The DUF2185 domain-containing protein from Bacillota poses a problem of mixed chemistry. Its binding site sets hydrophobic strand residues beside an acidic loop and an acidic helix, so a partner must cover nonpolar surface while accommodating carboxylates that are costly to strip of water.

Target sequence: MNHTTVITTKNIVNGEKDILLVSHDEDDGMWEFLEGDVVKEEEAMIISLYEMVNIDPTVNQIADLPLGWIAYRDSKLDAWTKRKNE

Starting design, a 93-residue minibinder: EVINFKPSDFEEMKKYLRSFKPKSLFARFALQLVLNAEDFLKKGKGDKKELVKAIENFEELVKQAFAGGGKPDLEANILSIMENLRKAIKESQ

In silico complex, binder last:
């Protein structure tokens, strides 16, 4: 799978929100780095995985997240919890 | 598989988009646009210019997301649905 582009939100990219929910979506194969709230189309944006890691290197901690799984945390300082996305 | 959606066949589009798991962002976004377009065309709800802009923005998002070629059938089906919506909305005037 090619991970050169990922989905995130404008508020994560501009630094106003932290990444609290990560999904490795089995339907489209995409990685999603989200605030945990409902995402509206107008808030979504595409960036490179390289750019995402530069914004928050802690995403490296869940690089092994399998297809169809999510990782979530209560804050940027908390450890990731992983579960199968049901 | 690539699906040949008939013009303005909103039920077929919704059926396709509802076949994805609940947290598929692209299917969810596309489904909301189909519902909004249907409401506009059948009930006169919403703003034509805002709806067209939302569809165009989403088309660009889809093209960016799938530029690597990972899911060509999914991309083609979503873009076909969006083109169908834009044509139906344009012809409503």
């Amino acid at each position: 799978m090619n991970h050169t582009t990922v989905i995130t939100t404008k508020n994560i990219v501009n630094g106003e929100k932290d990444i609290l929910l990560v999904s490795h979506d089995e339907d489209d194969g995409m990685w999603e780095f989200l605030e945990g709230d409902v995402v509206k189309e107008e808030e979504a944006m595409i960036i490179s995985l390289y750019e995402m890691v530069n914004i928050d290197p802690t995403v490296n901690q869940i690089a092994d997240l399998p297809l169809g799984w999510i990782a979530y945390r209560d804050s940027k300082l908390d450890a990731w919890t992983k579960r199968k996305n049901e | 598989e690539v699906i040949n959606f008939k013009p303005s066949d909103f039920e077929e589009m919704k059926k396709y988009l509802r076949s994805f798991k609940p947290k598929s962002l692209f299917a969810r976004f596309a489904l909301q646009l189909v519902l909004n377009a249907e409401d506009f065309l059948k009930k006169g709800k919403g703003d034509k210019k805002e709806l067209v802009k939302a569809i165009e923005n989403f088309e660009e998002l889809v093209k960016q997301a799938f530029a690597g070629g990972g899911k060509p059938d999914l991309e083609a089906n979503i873009l076909s649905i969006m083109e169908n919506l834009r044509k139906a909305i344009k012809e409503s005037q």

All structures and outcomes here are computed rather than measured, with each edit's effect inferred from the predicted interface. Each candidate is built on the running best, initially the starting design, and edits always refer to the binder.

## Candidate 1

Is Phe29→Leu, in helix 2, harmful or helpful?

Result: Neither, the prediction suggests, and Phe29 stays. Its ring lies against target Val39, Lys40, Glu41 and Ala44, whereas leucine reaches only Lys40 and Glu41. Binder Leu25 picks up target Val39, which may compensate.

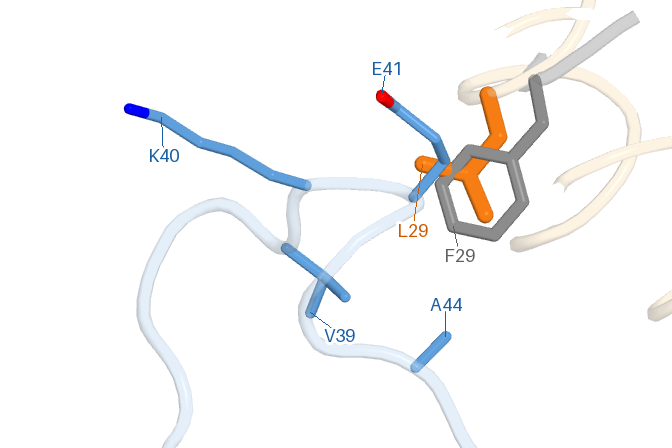
Phe29→Leu, with the old side chain gray, the new one orange, and target Val39, Lys40, Glu41 and Ala44 blue. In every panel, a dashed line is a polar contact in that particular model; only those that persist from model to model count as bonds in the text.

## Candidate 2

How should Leu61→Gln/Lys71→Pro/Leu74→Ile rank against the running best?

Result: Far below it in predicted binding, so all three edits are dropped. Leu61 in helix 3 normally covers target Ala44, Met45 and Ile46, while Lys71 and Leu74 meet target Asp28. The variant cannot be placed reliably. A polar amide on that hydrophobic strand is a plausible cost, but no edit is isolated here.

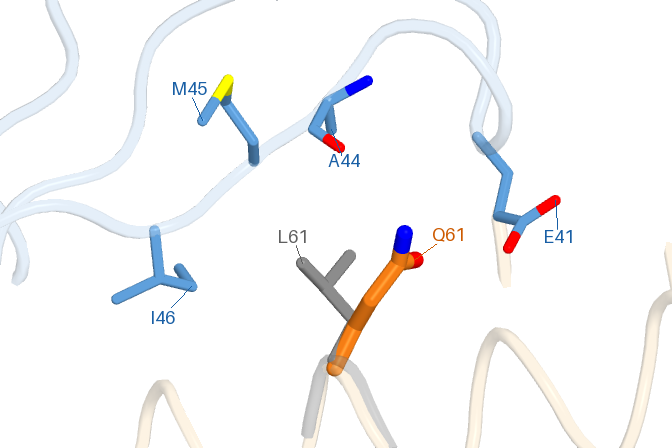
Leu61→Gln, laid onto the earlier design's pose, with target Glu41, Ala44, Met45 and Ile46.

## Candidate 3

In the model, does Lys71→Tyr tighten or loosen the complex?

Result: Neither, and lysine stays. In this binder loop, tyrosine keeps the contact with target Asp28 and extends to neighboring Gly29, but the added surface seems to bring little.

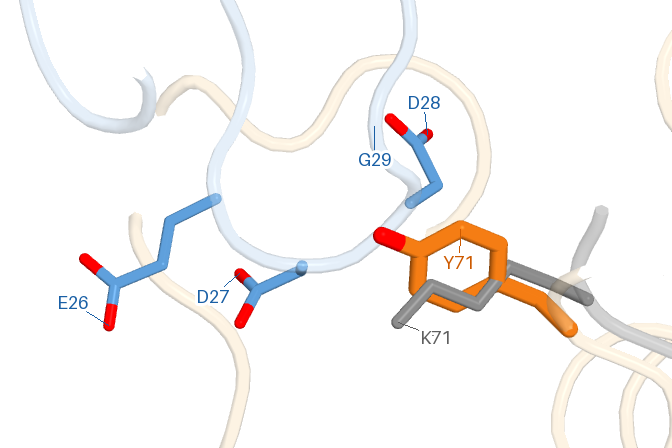
Lys71→Tyr beside target Asp27, Asp28 and Gly29.

## Candidate 4

Does Gln64→Ile, in helix 3, harm or help?

Result: It harms predicted binding and is dropped. Gln64 rests on target Ile46, and the variant's placement is uncertain. A hydrophobic replacement might seem to suit that neighbor, so the contacts leave the loss unexplained.

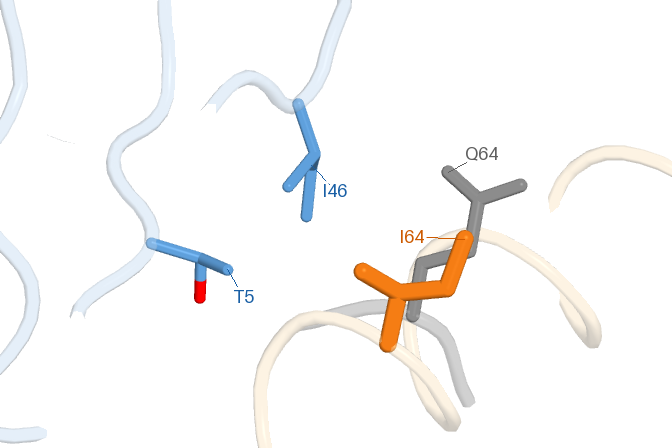
Gln64→Ile near target Thr5 and Ile46.

## Candidate 5

Where does Arg28→Ile/Phe66→Ala/Lys71→Thr rank against the running best?

Result: Far below it in the model, and nothing is kept. Arg28 in helix 2 hydrogen-bonds to the backbone of target Val39, while Phe66 and Lys71 lie against target Asp28. No dependable arrangement emerges for the variant. Isoleucine cannot supply that bond and the other replacements are smaller, but their effects cannot be separated.

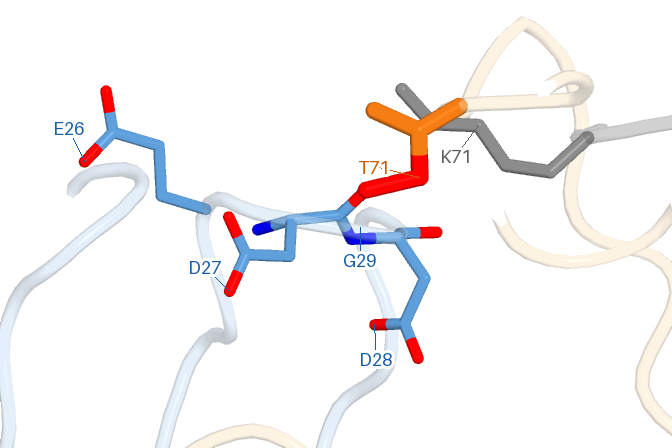
Lys71→Thr beside target Asp27, Asp28 and Gly29.

## Candidate 6

Does the loop edit Lys23→Gln tighten or loosen the modelled complex?

Result: It tightens the modelled complex and is carried forward. Lys23 sits near target Arg83, another positive charge, whereas neutral glutamine just grazes target Asp27. Binder Ser24 also gains a backbone hydrogen bond to that aspartate. Relief of repulsion may help, at least in this version of the loop.

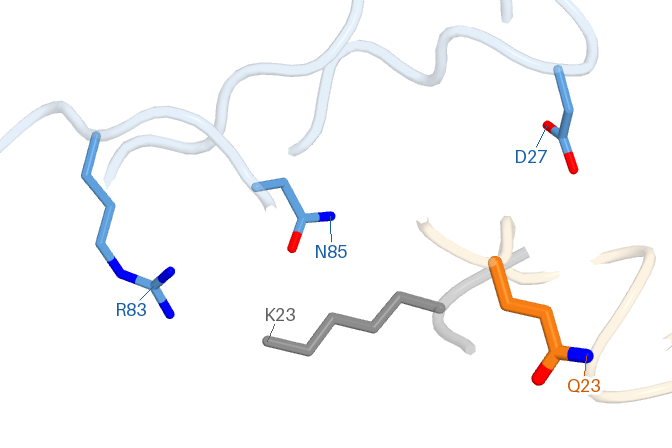
Lys23→Gln with target Asp27, Arg83 and Asn85.

## Candidate 7

Is Ala54→Arg, in helix 3, harmful or helpful?

Result: Helpful, by prediction, and it joins the running best. Alanine hardly reaches target Glu41, while arginine forms salt bridges with both Glu41 and Glu42. Its length and positive charge probably suit this acidic target helix.

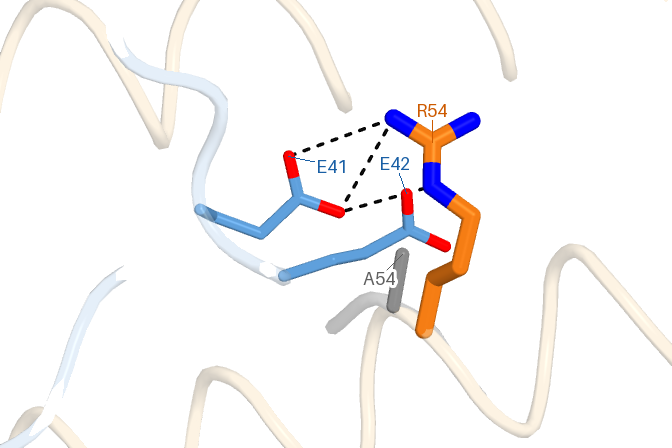
Ala54→Arg with target Glu41 and Glu42.

## Candidate 8

How should Phe26→Leu, in helix 2, rank against the running best?

Result: Above it in predicted binding, so leucine is kept. Both side chains touch target Ile7, but with leucine, binder Ser24 and Leu25 regain backbone hydrogen bonds to target Asp27 and Glu32, respectively. The smaller residue may let the start of the helix settle better.

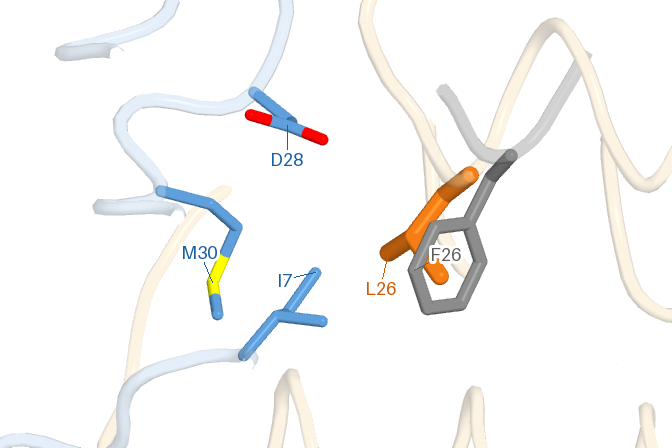
Phe26→Leu with target Ile7, Asp28 and Met30.

## Candidate 9

In the model, does Lys71→Asn tighten or loosen the complex?

Result: The computed complex tightens, and the edit is kept. Lysine simply leans on target Asp28. Asparagine preserves that contact, hydrogen-bonds to the backbone of target Asp27, and pairs its own backbone with that of Asp28. A short amide seems to fit the two loops together.

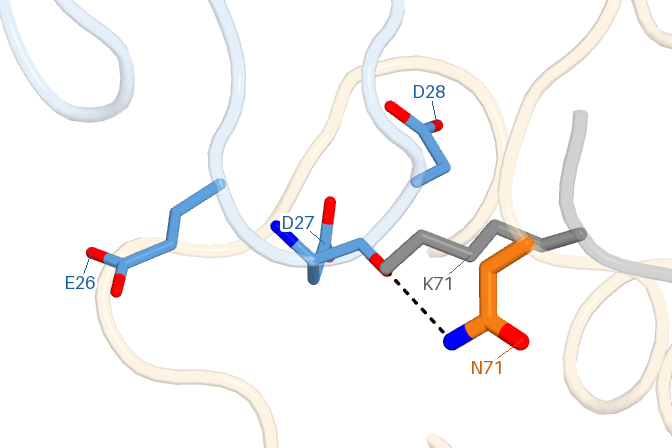
Lys71→Asn with target Glu26, Asp27 and Asp28.

## Candidate 10

Is Asn71→Gln harmful or helpful?

Result: Harmful, according to the model, so asparagine stays. Glutamine still touches target Asp28 but loses both hydrogen bonds to that loop. It carries the same amide one methylene farther out, which suggests that reach matters here.

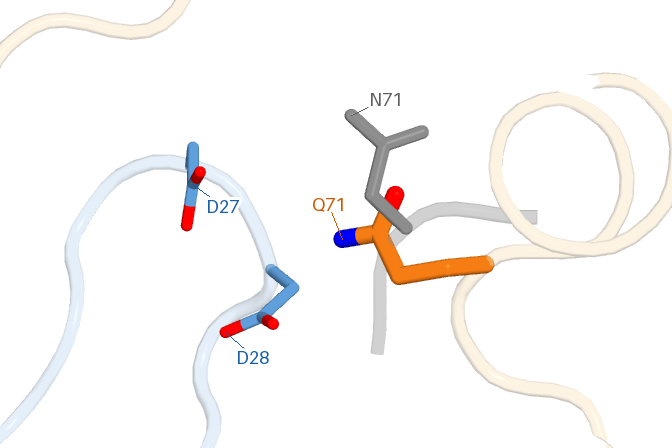
Asn71→Gln beside target Asp27 and Asp28.

## Candidate 11

Where does Leu33→Phe, in helix 2, rank against the running best?

Result: About level in predicted binding, and it is not adopted. The ring turns a marginal contact with target Glu41 into a fuller one, but offers the carboxylate no charged partner.

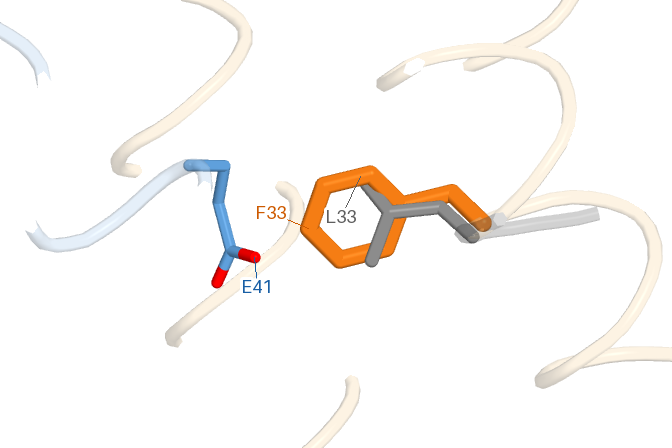
Leu33→Phe beside target Glu41.

## Candidate 12

Does Pro22→Gly/Ala27→Ile/Leu33→Phe tighten or loosen the modelled complex?

Result: It is predicted to tighten it, and all three edits go forward. Pro22 touches target Asn85, whereas glycine makes a backbone hydrogen bond to target Asp27. Ile27 in helix 2 rests on that aspartate, which alanine only brushes, and Phe33 meets target Glu41. Binder Lys21 also gains a salt bridge with target Glu26. Since Leu33→Phe alone is neutral, added loop flexibility or fuller packing at position 27 may contribute, though neither is isolated.

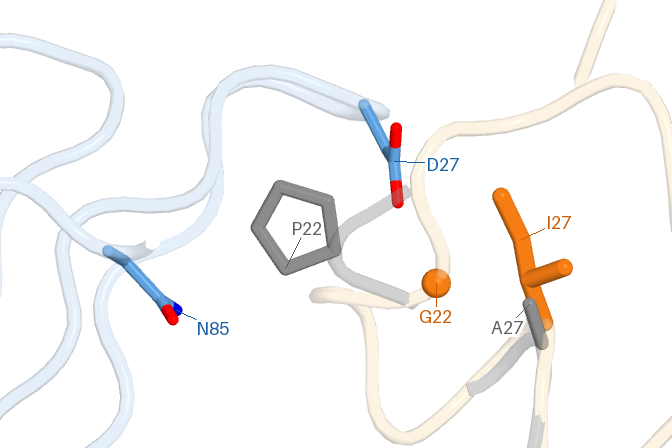
Pro22→Gly/Ala27→Ile with target Asp27 and Asn85.

## Candidate 13

Is the loop edit Phe20→Ile harmful or helpful?

Result: Harmful to predicted binding, so Phe20 stays. Either residue touches target Asp27, but with isoleucine, binder Ile27 loses that aspartate and binder Lys21 loses its salt bridge. The ring may hold its neighbors in position.

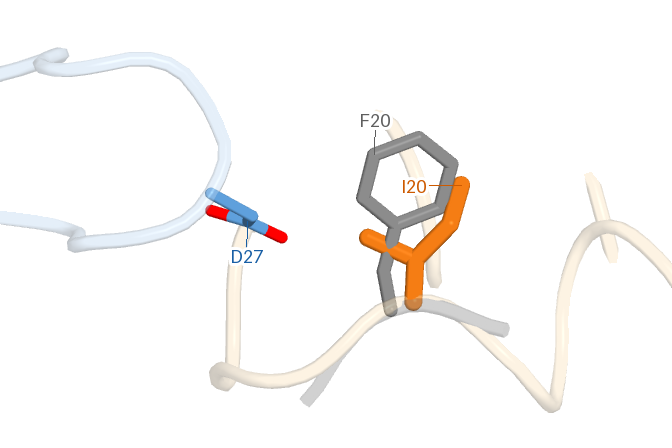
Phe20→Ile beside target Asp27.

## Candidate 14

How should Gln23→Lys rank against the running best?

Result: Roughly level in the model, and glutamine stays. Lysine gives up hydrogen bonds to the backbones of target Glu26 and Asn85 but keeps the backbone bond to target Asp27. Its earlier close approach to target Arg83 does not reappear, perhaps explaining why the edited loop tolerates it.

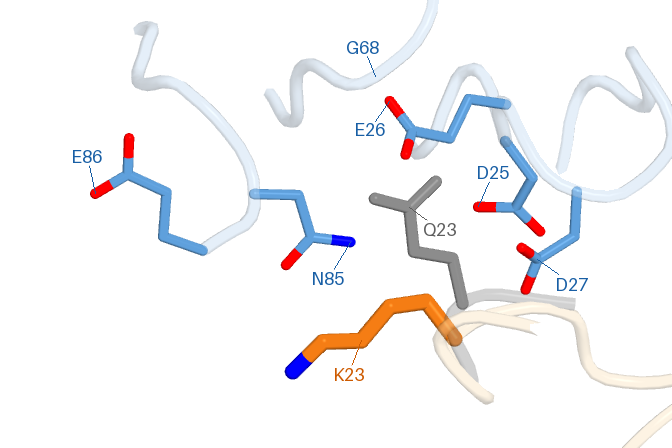
Gln23→Lys with target Asp25, Glu26, Asp27 and Asn85.

## Candidate 15

In the model, does Phe66→Arg, in helix 3, tighten or loosen the complex?

Result: It loosens the modelled complex and is dropped. Phenylalanine only skims target Asp28 and Met30, and arginine finds no lasting partner despite the nearby acid. Binder Ala65 loses its backbone hydrogen bond to target Thr5, so the cost may be indirect.

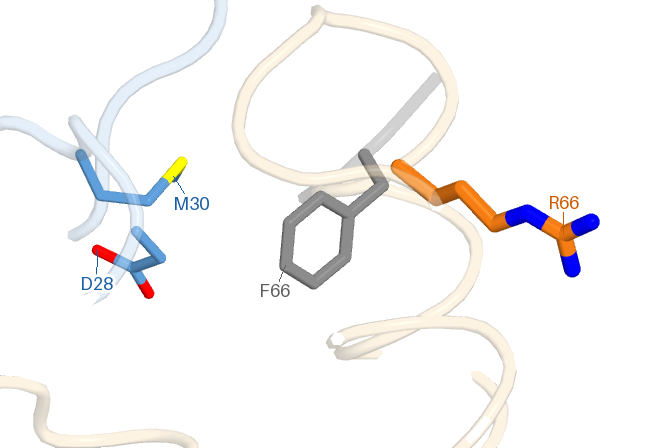
Phe66→Arg with target Asp28 and Met30.

## Candidate 16

Is Leu74→Ile, in helix 4, harmful or helpful?

Result: Neither, by prediction, and leucine stays. Both isomers rest against target Asp28, a contact apparently indifferent to where the side chain branches.

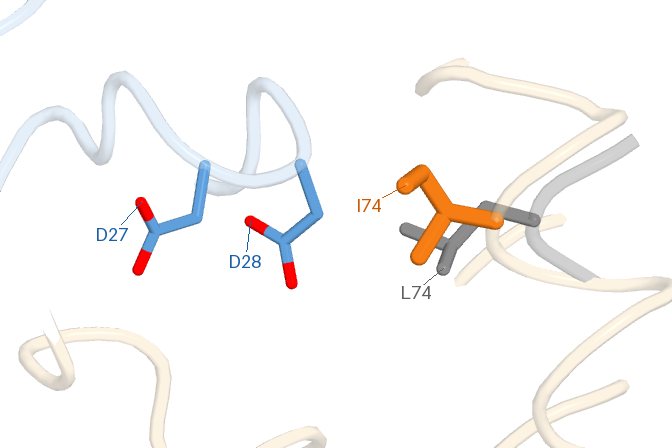
Leu74→Ile beside target Asp27 and Asp28.

## Which design ranks highest?

Candidate 12 does, far above the start in predicted binding and with a confidently modelled interface. It carries Pro22→Gly/Lys23→Gln/Phe26→Leu/Ala27→Ile/Leu33→Phe/Ala54→Arg/Lys71→Asn.

Final sequence: EVINFKPSDFEEMKKYLRSFKGQSLLIRFALQFVLNAEDFLKKGKGDKKELVKRIENFEELVKQAFAGGGNPDLEANILSIMENLRKAIKESQ

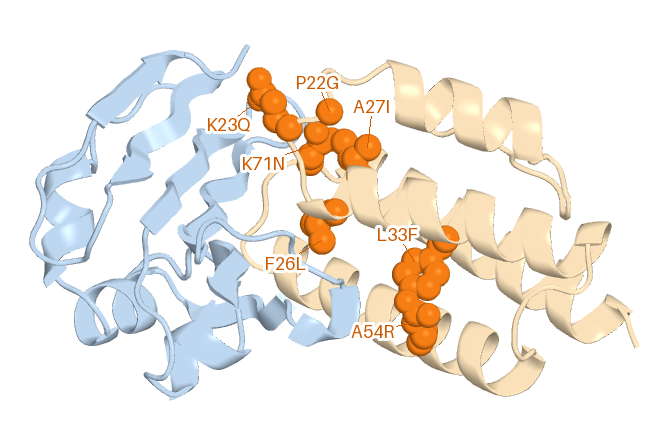
The whole final complex, with the target pale blue, the binder pale orange, and side chains that differ from the start as orange spheres.

## What does this target want from a binder?

At the target's acidic loop, the predictions favor close fit and backbone hydrogen bonds. Binder residues 21 to 24 supply those bonds, flanked by aromatic Phe20 and by Ile27. Short, polar asparagine is preferred at binder position 71, although its contacts are not among those of the final interface. At the target's acidic helix, the predictions favor a long positive side chain, binder Arg54.

The target's strands take hydrophobic cover from binder Leu25, Leu26 and Leu61, with leucine preferred to phenylalanine at 26 and glutamine to isoleucine at nearby 64. Binder positions 29, 33 and 74 tolerate the hydrophobic swaps tried.

The predictions argue against isoleucine at 20, a longer amide at 71, and both combined edits that replace Leu61 or Arg28 along with other contact residues. Nor do they reward positive charge everywhere: arginine helps at 54, where it reaches carboxylates, and hurts at 66, where it finds no partner.